The target is a DUF1934 domain-containing protein from Eubacteriales.

Target sequence: MPGERPALIQVVSLQRDGRQEETALRRTYSGALRSLPQGPALAYTETDEQGADTRVLLAAEAEGIRLRREGLCSTDLLLAPGQERASAYETPYGAMELTVRTHEAVWLADGQSARVRLRYDVYVAGELLSQNEIRVACRAKP

Starting binder: MSIIDLILGNPTGMGPYYSDEEKKLVREVAPGLYLYKAPNAWFVREAEKRRWHKAYTEAEAEEVIEELLEEMQ

Folding the sequences together gives this model.
């Protein structure tokens, strides 16, 4: 199969909001490891209890790691360490601007596996909405 | 679900934010440990730590509750 392999993708996410409430999640997905022109990527689909899908792409790029989510709401964040970058957050009710400050975005790969670590903050209108940490362990299926 | 909940943009899909009316739907399952059924997820709250554990099914939430109760002993 050209440039795509089935993979098991374990995601651990921690999020602290502006009210000092923390949310943790650990999930394993069946997804894919991809080779894109700009670098390796991994993709999986989040399906909630109601059956609604969100497609997630993490892709290594020259400047950082792209985190794209496509579903009822969509974002396309380029997480570039040491930078603040604006991005659109699209919803059924309209779009708004996010500012993302990236502290860490690391992609380590060793052939059939990848590990990704992201640490970033999200702002709207100058106010901190969340502090985020995402760790991903991806392994190609035998 | 508030627009801010949607903005957080990670695999968790946001932590729960609920109104005063929705607080009446949160059930205490042990001292300081609460269970909340959100529209698309289940949440277990450790109130003293201000920490939510997200789960996608009731069974997963019950497992979280059991693990936390063991840690509290």
């Amino acid at each position: 199969m050209p440039g795509e392999r089935p993979a098991l993708i374990q995601v651990v996410s921690l999020q602290r909001d502006g009210r000092q409430e923390e949310t943790a999640l650990r999930r394993t997905y069946s997804g894919a490891l991809r080779s894109l022109p700009q670098g390796p990527a991994l993709a999986y689909t989040e399906t909630d209890e109601q059956g609604a899908d969100t497609r997630v792409l993490l892709a290594a790029e020259a400047e950082g790691i792209r985190l794209r989510r496509e579903g009822l709401c969509s974002t396309d964040l380029l997480l570039a360490p040491g930078q603040e970058r604006a991005s659109a957050y699209e919803t059924p009710y309209g779009a708004m601007e996010l500012t993302v400050r990236t502290h860490e975005a690391v992609w380590l790969a060793d052939g059939q596996s990848a590990r990704v670590r992201l640490r970033y903050d999200v702002y709207v209108a100058g106010e901190l909405l969340s502090q985020n940490e995402i760790r991903v362990a991806c392994r190609a299926k035998p | 679900m508030s627009i801010i909940d949607l903005i957080l943009g990670n695999p968790t899909g946001m932590g729960p934010y609920y109104s005063d009316e929705e607080k009446k739907l949160v059930r205490e399952v042990a001292p300081g440990l609460y269970l909340y059924k959100a529209p698309n997820a289940w949440f277990v709250r450790e109130a003293e730590k201000r920490r939510w554990h997200k789960a996608y099914t009731e069974a997963e939430a019950e497992e979280v509750i059991e693990e936390l109760l063991e840690e509290m002993q």

All structures and outcomes here are computed predictions, and none has been tested experimentally.

The first mutant changes the binder's Gly9 to Arg, Gly13 to Asn, Arg45 to Gln and Arg50 to Gly. The original glycines make little contact, while both original arginines form salt bridges with target Glu21, and Arg50 pairs its backbone with target Glu22. Predicted binding is weaker, so the starting design remains the template. No reliable pose emerges, though losing the salt bridges and putting flexible glycine in a strand are plausible causes.

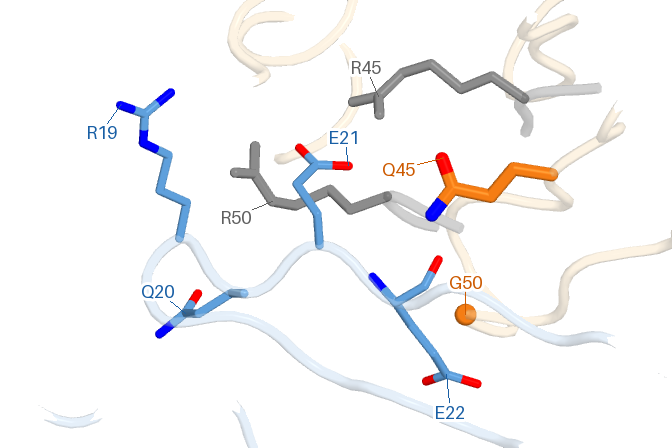
Arg50 to Gly and Arg45 to Gln, overlaid on the earlier pose near target Glu21 and Glu22, with old side chains gray, new ones orange and target residues blue. These views use one predicted model apiece and draw its polar contacts as dashes; the description keeps to bonds found in a majority of the models.

Next come Ile7 to Thr, Met14 to Ser, Lys54 to Glu and Tyr56 to Gln. On the target, Ile7 rests against Tyr89, Met96 and Leu129, Met14 grazes Gln15, Lys54 meets Ala24 and Leu25, and Tyr56 lies against Arg27 and Asp48. The set is predicted to be damaging and is dropped. The pose is again uncertain, but these smaller, polar side chains probably give up useful packing.

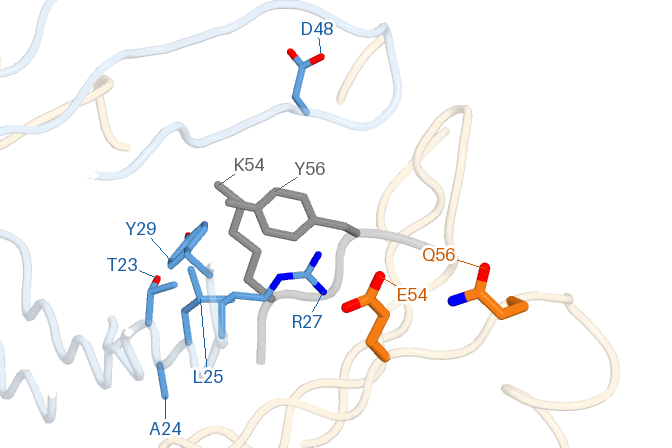
Lys54 to Glu and Tyr56 to Gln, overlaid on the earlier pose near target Leu25, Arg27 and Asp48.

Ile7 to Leu alone alters the same first-helix residue, which also makes a backbone hydrogen bond to target Tyr89. It is expected to enhance affinity, and this mutant becomes the template. The binder shifts, leaving Leu7 against target Met96 only. Those contacts do not explain the gain, though leucine generally suits a helix better than isoleucine or threonine.

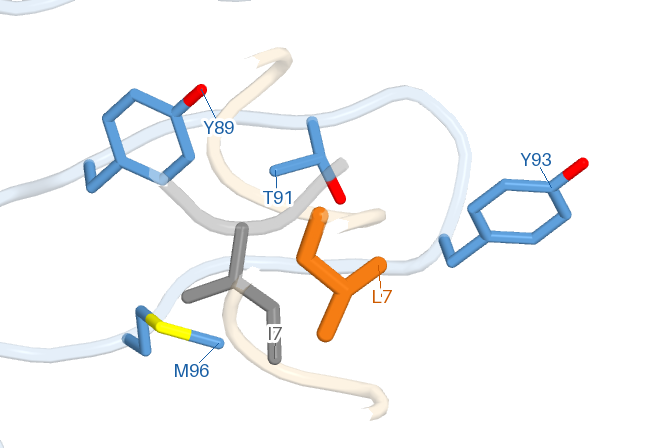
Ile7 to Leu near target Tyr89 and Met96, with the old binder overlaid on the new pose.

Ile4 to Val, Gly15 to Leu, Tyr17 to Ala and Glu60 to Gln follow. Ile4 and Gly15 only brush the target, whereas Tyr17 leans on target Arg19 and Glu60 forms a salt bridge with target Arg27. The modelled interaction gets weaker, and the template stays. In the shifted pose none of the new residues holds a steady contact, so losing the grip on those arginines may be the cost.

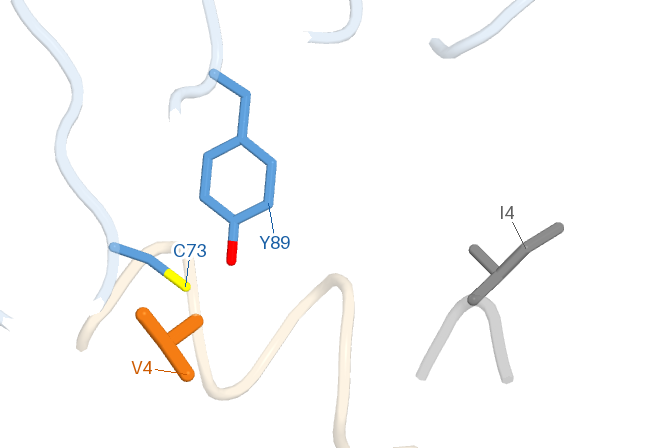
Ile4 to Val near target Cys73 and Tyr89, with the old binder overlaid on the new pose.

Thr12 to Val, in the first helix, is paired with His53 to Tyr, in the fourth strand. Thr12 has no stable partner, and His53 skims target Ala24. Predicted binding is much stronger, and both substitutions enter the template. The binder repositions, with Val12 making a backbone hydrogen bond to target Ser13 and nestling against target Gln15 and Asn132, while Leu7 regains target Tyr89 and Leu129. Tyr53 stays peripheral, so replacing threonine's hydroxyl with a methyl seems the likelier cause, although neither substitution is tested alone.

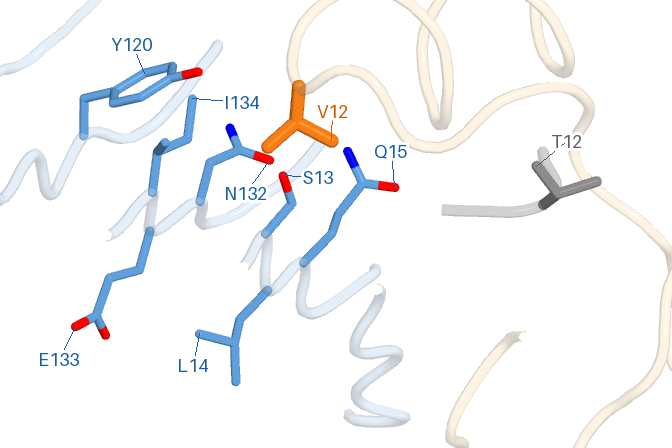
Thr12 to Val near target Ser13, Gln15 and Asn132, with the old binder overlaid on the new pose.

Lys54 to Arg changes a strand residue that pairs backbones with target Ala24, lies on target Leu25 and forms a salt bridge with target Glu49. The predicted effect is negative, so lysine stays. Arginine keeps the pairing and the bridge but loses Leu25, and the binder's Pro16 loses packing too. Side-chain shape appears to matter here beyond charge.

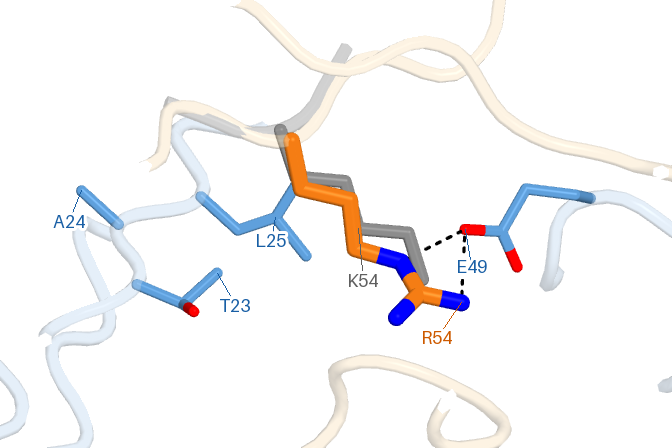
Lys54 to Arg beside target Ala24, Leu25 and Glu49.

Another mutant combines Asn40 to Lys, in a loop touching target Glu49 and Gln50, with Arg50 to Asn, at a salt bridge to target Glu21. It is expected to reduce affinity and is set aside. Lys40 keeps the loop's contacts and Asn50 the strand pairing, but neither position 50 nor Arg45 now bridges to Glu21, which probably accounts for the loss.

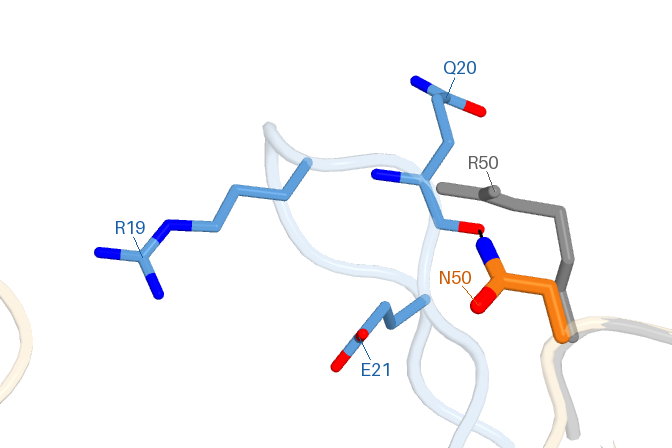
Arg50 to Asn beside target Arg19, Gln20 and Glu21.

Glu58 to Arg reverses a charge on the binder's second helix, at a site without steady target contact. It is predicted to be tolerated, with no clear gain, and is not kept. The arginine finds no partner either, which likely explains the indifference.

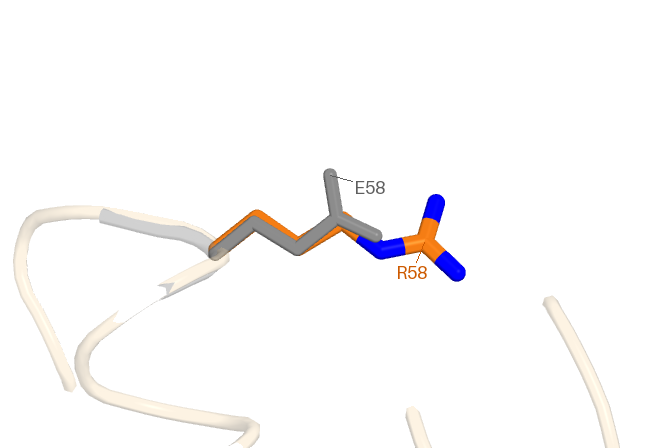
Glu58 to Arg, with no target residue near enough to draw.

Asn10 to Ile is tried with Asn40 to Leu. On the target, Asn10 hydrogen-bonds to Tyr89, makes a backbone bond to Arg69 and touches Cys73, while Asn40 meets Glu49 and Gln50. The modelled interaction gets much weaker, and the template stands. Leu40 keeps the same neighbors, but Ile10 merely grazes Arg69, pointing to the lost hydrogen bonds at position 10 as the likely cause.

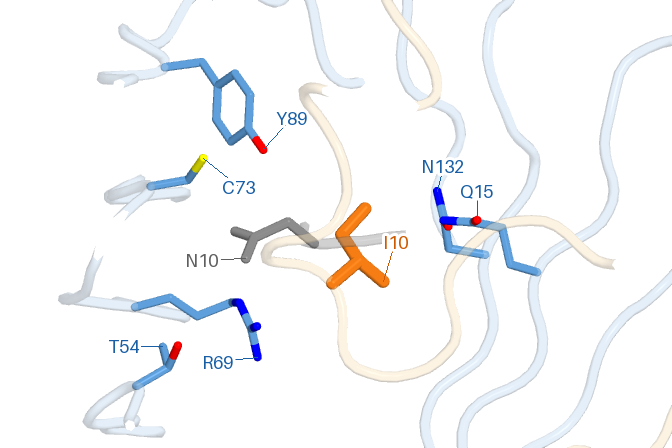
Asn10 to Ile near target Arg69, Cys73 and Tyr89.

Leu6 to Ile, Asn10 to His, Pro11 to Gly and Asp20 to Glu come together. Leu6, Asn10 and Pro11 all contact target Tyr89, and Asp20 forms a salt bridge with target Arg19. The combination is predicted to be very damaging and is discarded. The pose moves, His10 bonds to target Tyr44 and Glu46, the salt bridge disappears, and Val12 leaves its site. Glycine may loosen the helix, but its share cannot be separated from the rest.

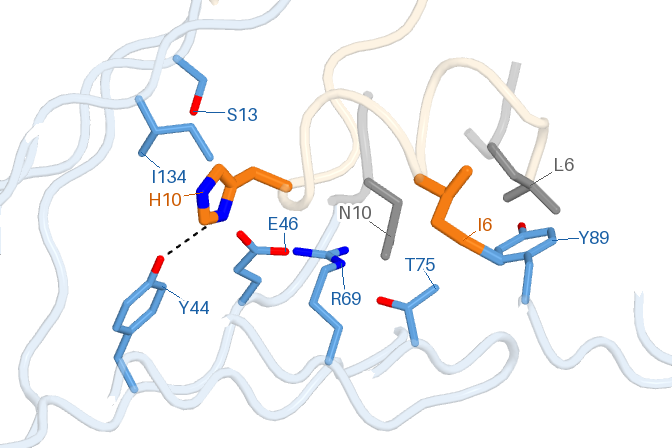
Asn10 to His and Leu6 to Ile near target Tyr44, Glu46 and Tyr89, with the old binder overlaid on the new pose.

Tyr56 to Phe removes the hydroxyl from a loop residue lying against target Leu25, Arg27, Asp48 and Glu49. Predicted binding is about the same, and the template is unchanged. Phenylalanine keeps all these contacts, suggesting that the ring does the work.

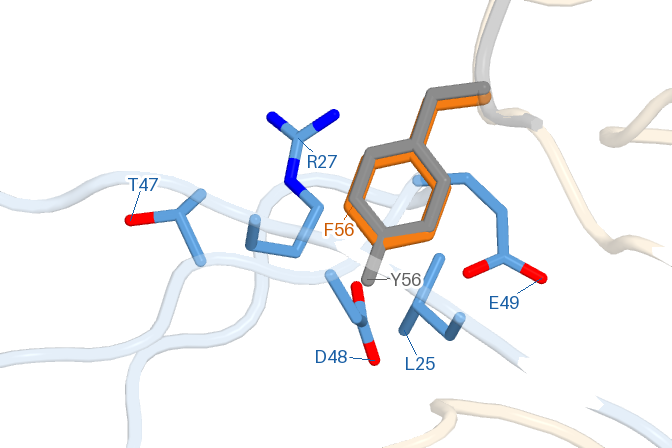
Tyr56 to Phe against target Leu25, Arg27, Asp48 and Glu49.

The next mutant carries Asn10 to His, Pro11 to Leu, Met14 to Leu and Tyr56 to Phe. On the target, Asn10 contacts Arg69, Cys73 and Tyr89, Pro11 touches Tyr89, Met14 lies along Ser13, Leu14 and Thr23, and Tyr56 covers the patch around Arg27. The predicted effect is positive, and all four join the template.

His10 keeps those neighbors, adds target Ser74 and hydrogen-bonds to target Thr75. Leu11 makes a backbone bond to target Tyr120 and touches target Val122, while the binder's Leu14 meets target Gln15, Thr23 and Leu25. Phe56 is neutral alone, so the gain probably comes from a closer fit around the helix end. Histidine's value at position 10 may depend on the accompanying substitutions.

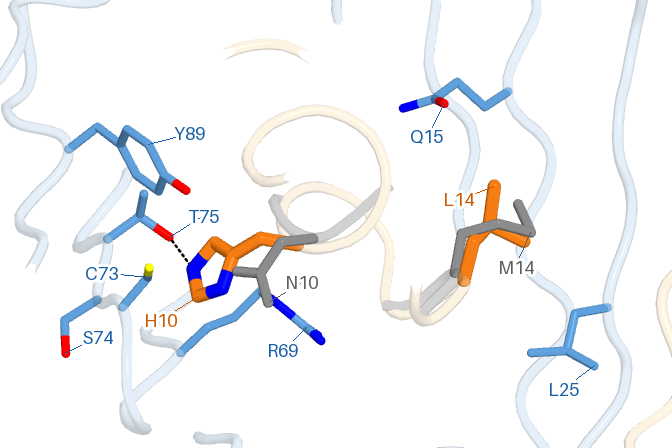
Met14 to Leu and Asn10 to His near target Gln15, Leu25, Arg69 and Thr75.

Leu6 to Phe and Tyr18 to Val alter a helix residue that now just brushes target Tyr89 and a loop residue hydrogen-bonded to target Glu49. The predicted effect is neutral, and neither is kept. Phe6 settles against target Leu72, Cys73, Pro92 and Tyr93, while Val18 loses the hydrogen bond. Gains and losses may cancel, or both may matter little.

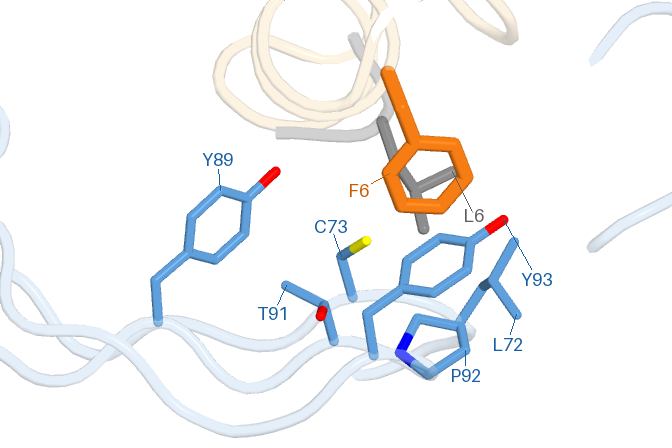
Leu6 to Phe near target Leu72, Cys73, Pro92 and Tyr93.

Phe56 to His puts a smaller, more polar ring at the site touching target Leu25, Arg27, Asp48 and Glu49. Expected affinity hardly changes, and phenylalanine stays. Histidine loses only Leu25, so several kinds of ring seem to serve.

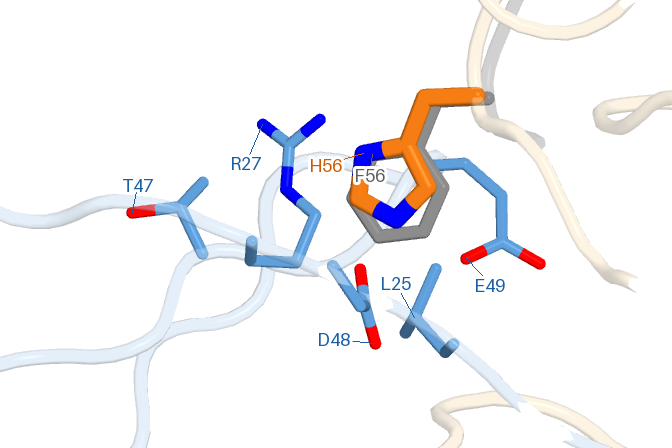
Phe56 to His near target Leu25, Arg27, Asp48 and Glu49.

Leu14 to Val shortens the binder loop residue resting on target Gln15, Thr23 and Leu25. The modelled interaction is about as strong, so leucine remains. Valine trades target Leu25 for Ser13, apparently an even exchange.

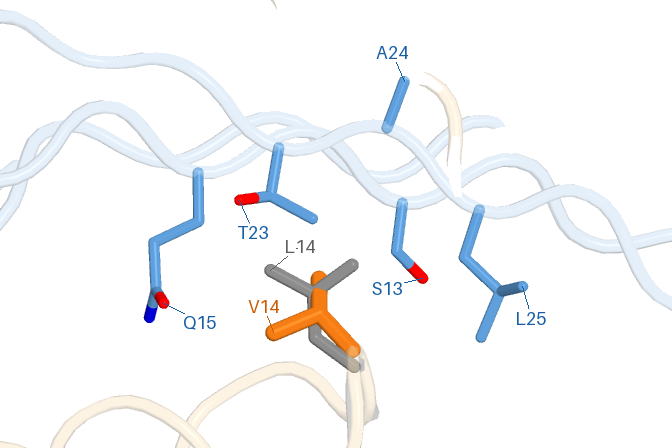
Leu14 to Val near target Ser13, Gln15, Thr23 and Leu25.

Tyr18 to Thr replaces the loop residue that hydrogen-bonds to target Glu49. It is predicted to be tolerated, without advantage, and is not adopted. Threonine makes no lasting contact and some nearby packing goes, suggesting that this bond is dispensable.

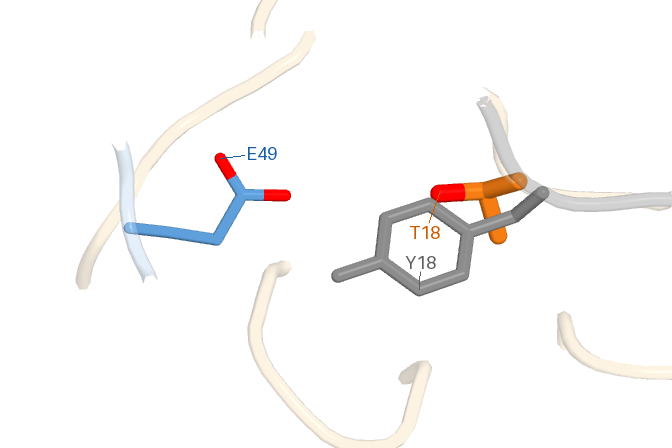
Tyr18 to Thr near target Glu49.

Ile3 to Asn, Leu8 to Asn, Gly15 to Arg and Arg50 to Tyr are made together. Ile3 and Gly15 have only glancing contacts, Leu8 sits against target Gln15 and Leu129, and Arg50 bridges to target Glu21 and bonds to the backbone of target Arg19. Predicted binding is weaker, and the template is retained. Asn8 adds hydrogen bonds to target Leu129 and Ser130, but Tyr50 loses both of those arginine interactions, and Leu7 loses its backbone bond to target Tyr89. The new bonds may not repay these losses and the cost of burying a polar group.

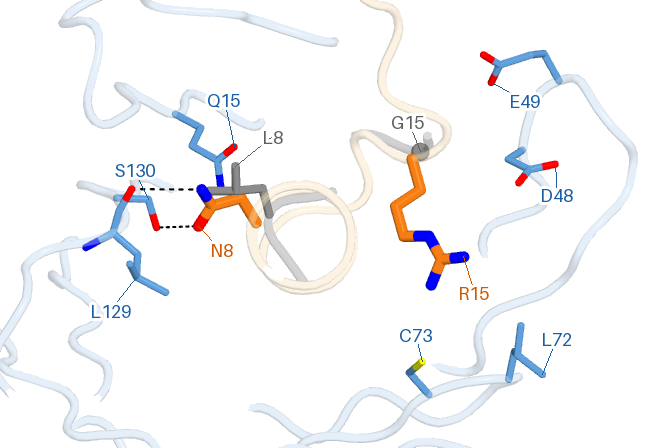
Leu8 to Asn and Gly15 to Arg near target Gln15, Glu49, Leu129 and Ser130.

The best design carries Ile7 to Leu, Asn10 to His, Pro11 to Leu, Thr12 to Val, Met14 to Leu, His53 to Tyr and Tyr56 to Phe. Its predicted binding is much stronger than the starting binder's, and its interface is modelled with confidence.

Final binder: MSIIDLLLGHLVGLGPYYSDEEKKLVREVAPGLYLYKAPNAWFVREAEKRRWYKAFTEAEAEEVIEELLEEMQ

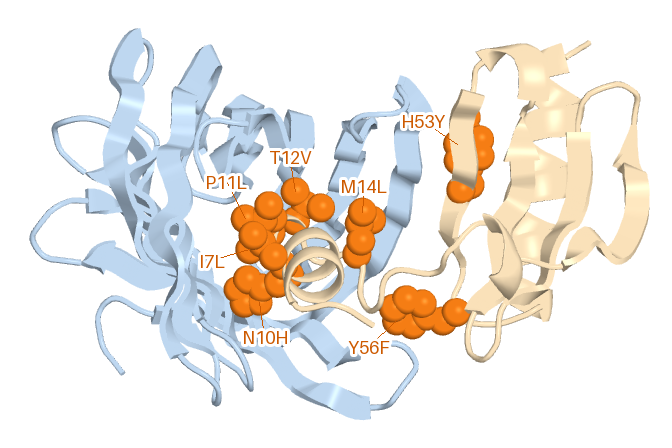
The final complex, with the target pale blue, the binder pale orange and side chains that differ from the start as orange spheres.

The predictions favor a binder that holds this target in two regions. In its first helix, they favor leucines at 7 and 8 against target Leu129, leucine at 11 against target Val122, and valine at 12 beside target Gln15 and Asn132. Position 10 appears to want a side chain that can hydrogen-bond, such as histidine reaching target Thr75. Most of these preferences are inferred from combined substitutions.

Along the binder's fourth strand, they favor backbone pairing with target Glu22 and Ala24 through positions 50, 52 and 54. Arg50 and nearby Arg45 complement target Glu21, and lysine suits position 54 better than arginine. Position 56 accepts tyrosine, phenylalanine or histidine, position 14 takes leucine or valine, and positions 18 and 58 tolerate the changes tried. The predictions argue against mutants that give up the Glu21 salt bridges, put isoleucine at 10 or glycine at 11, or make the helix's hydrophobic face polar.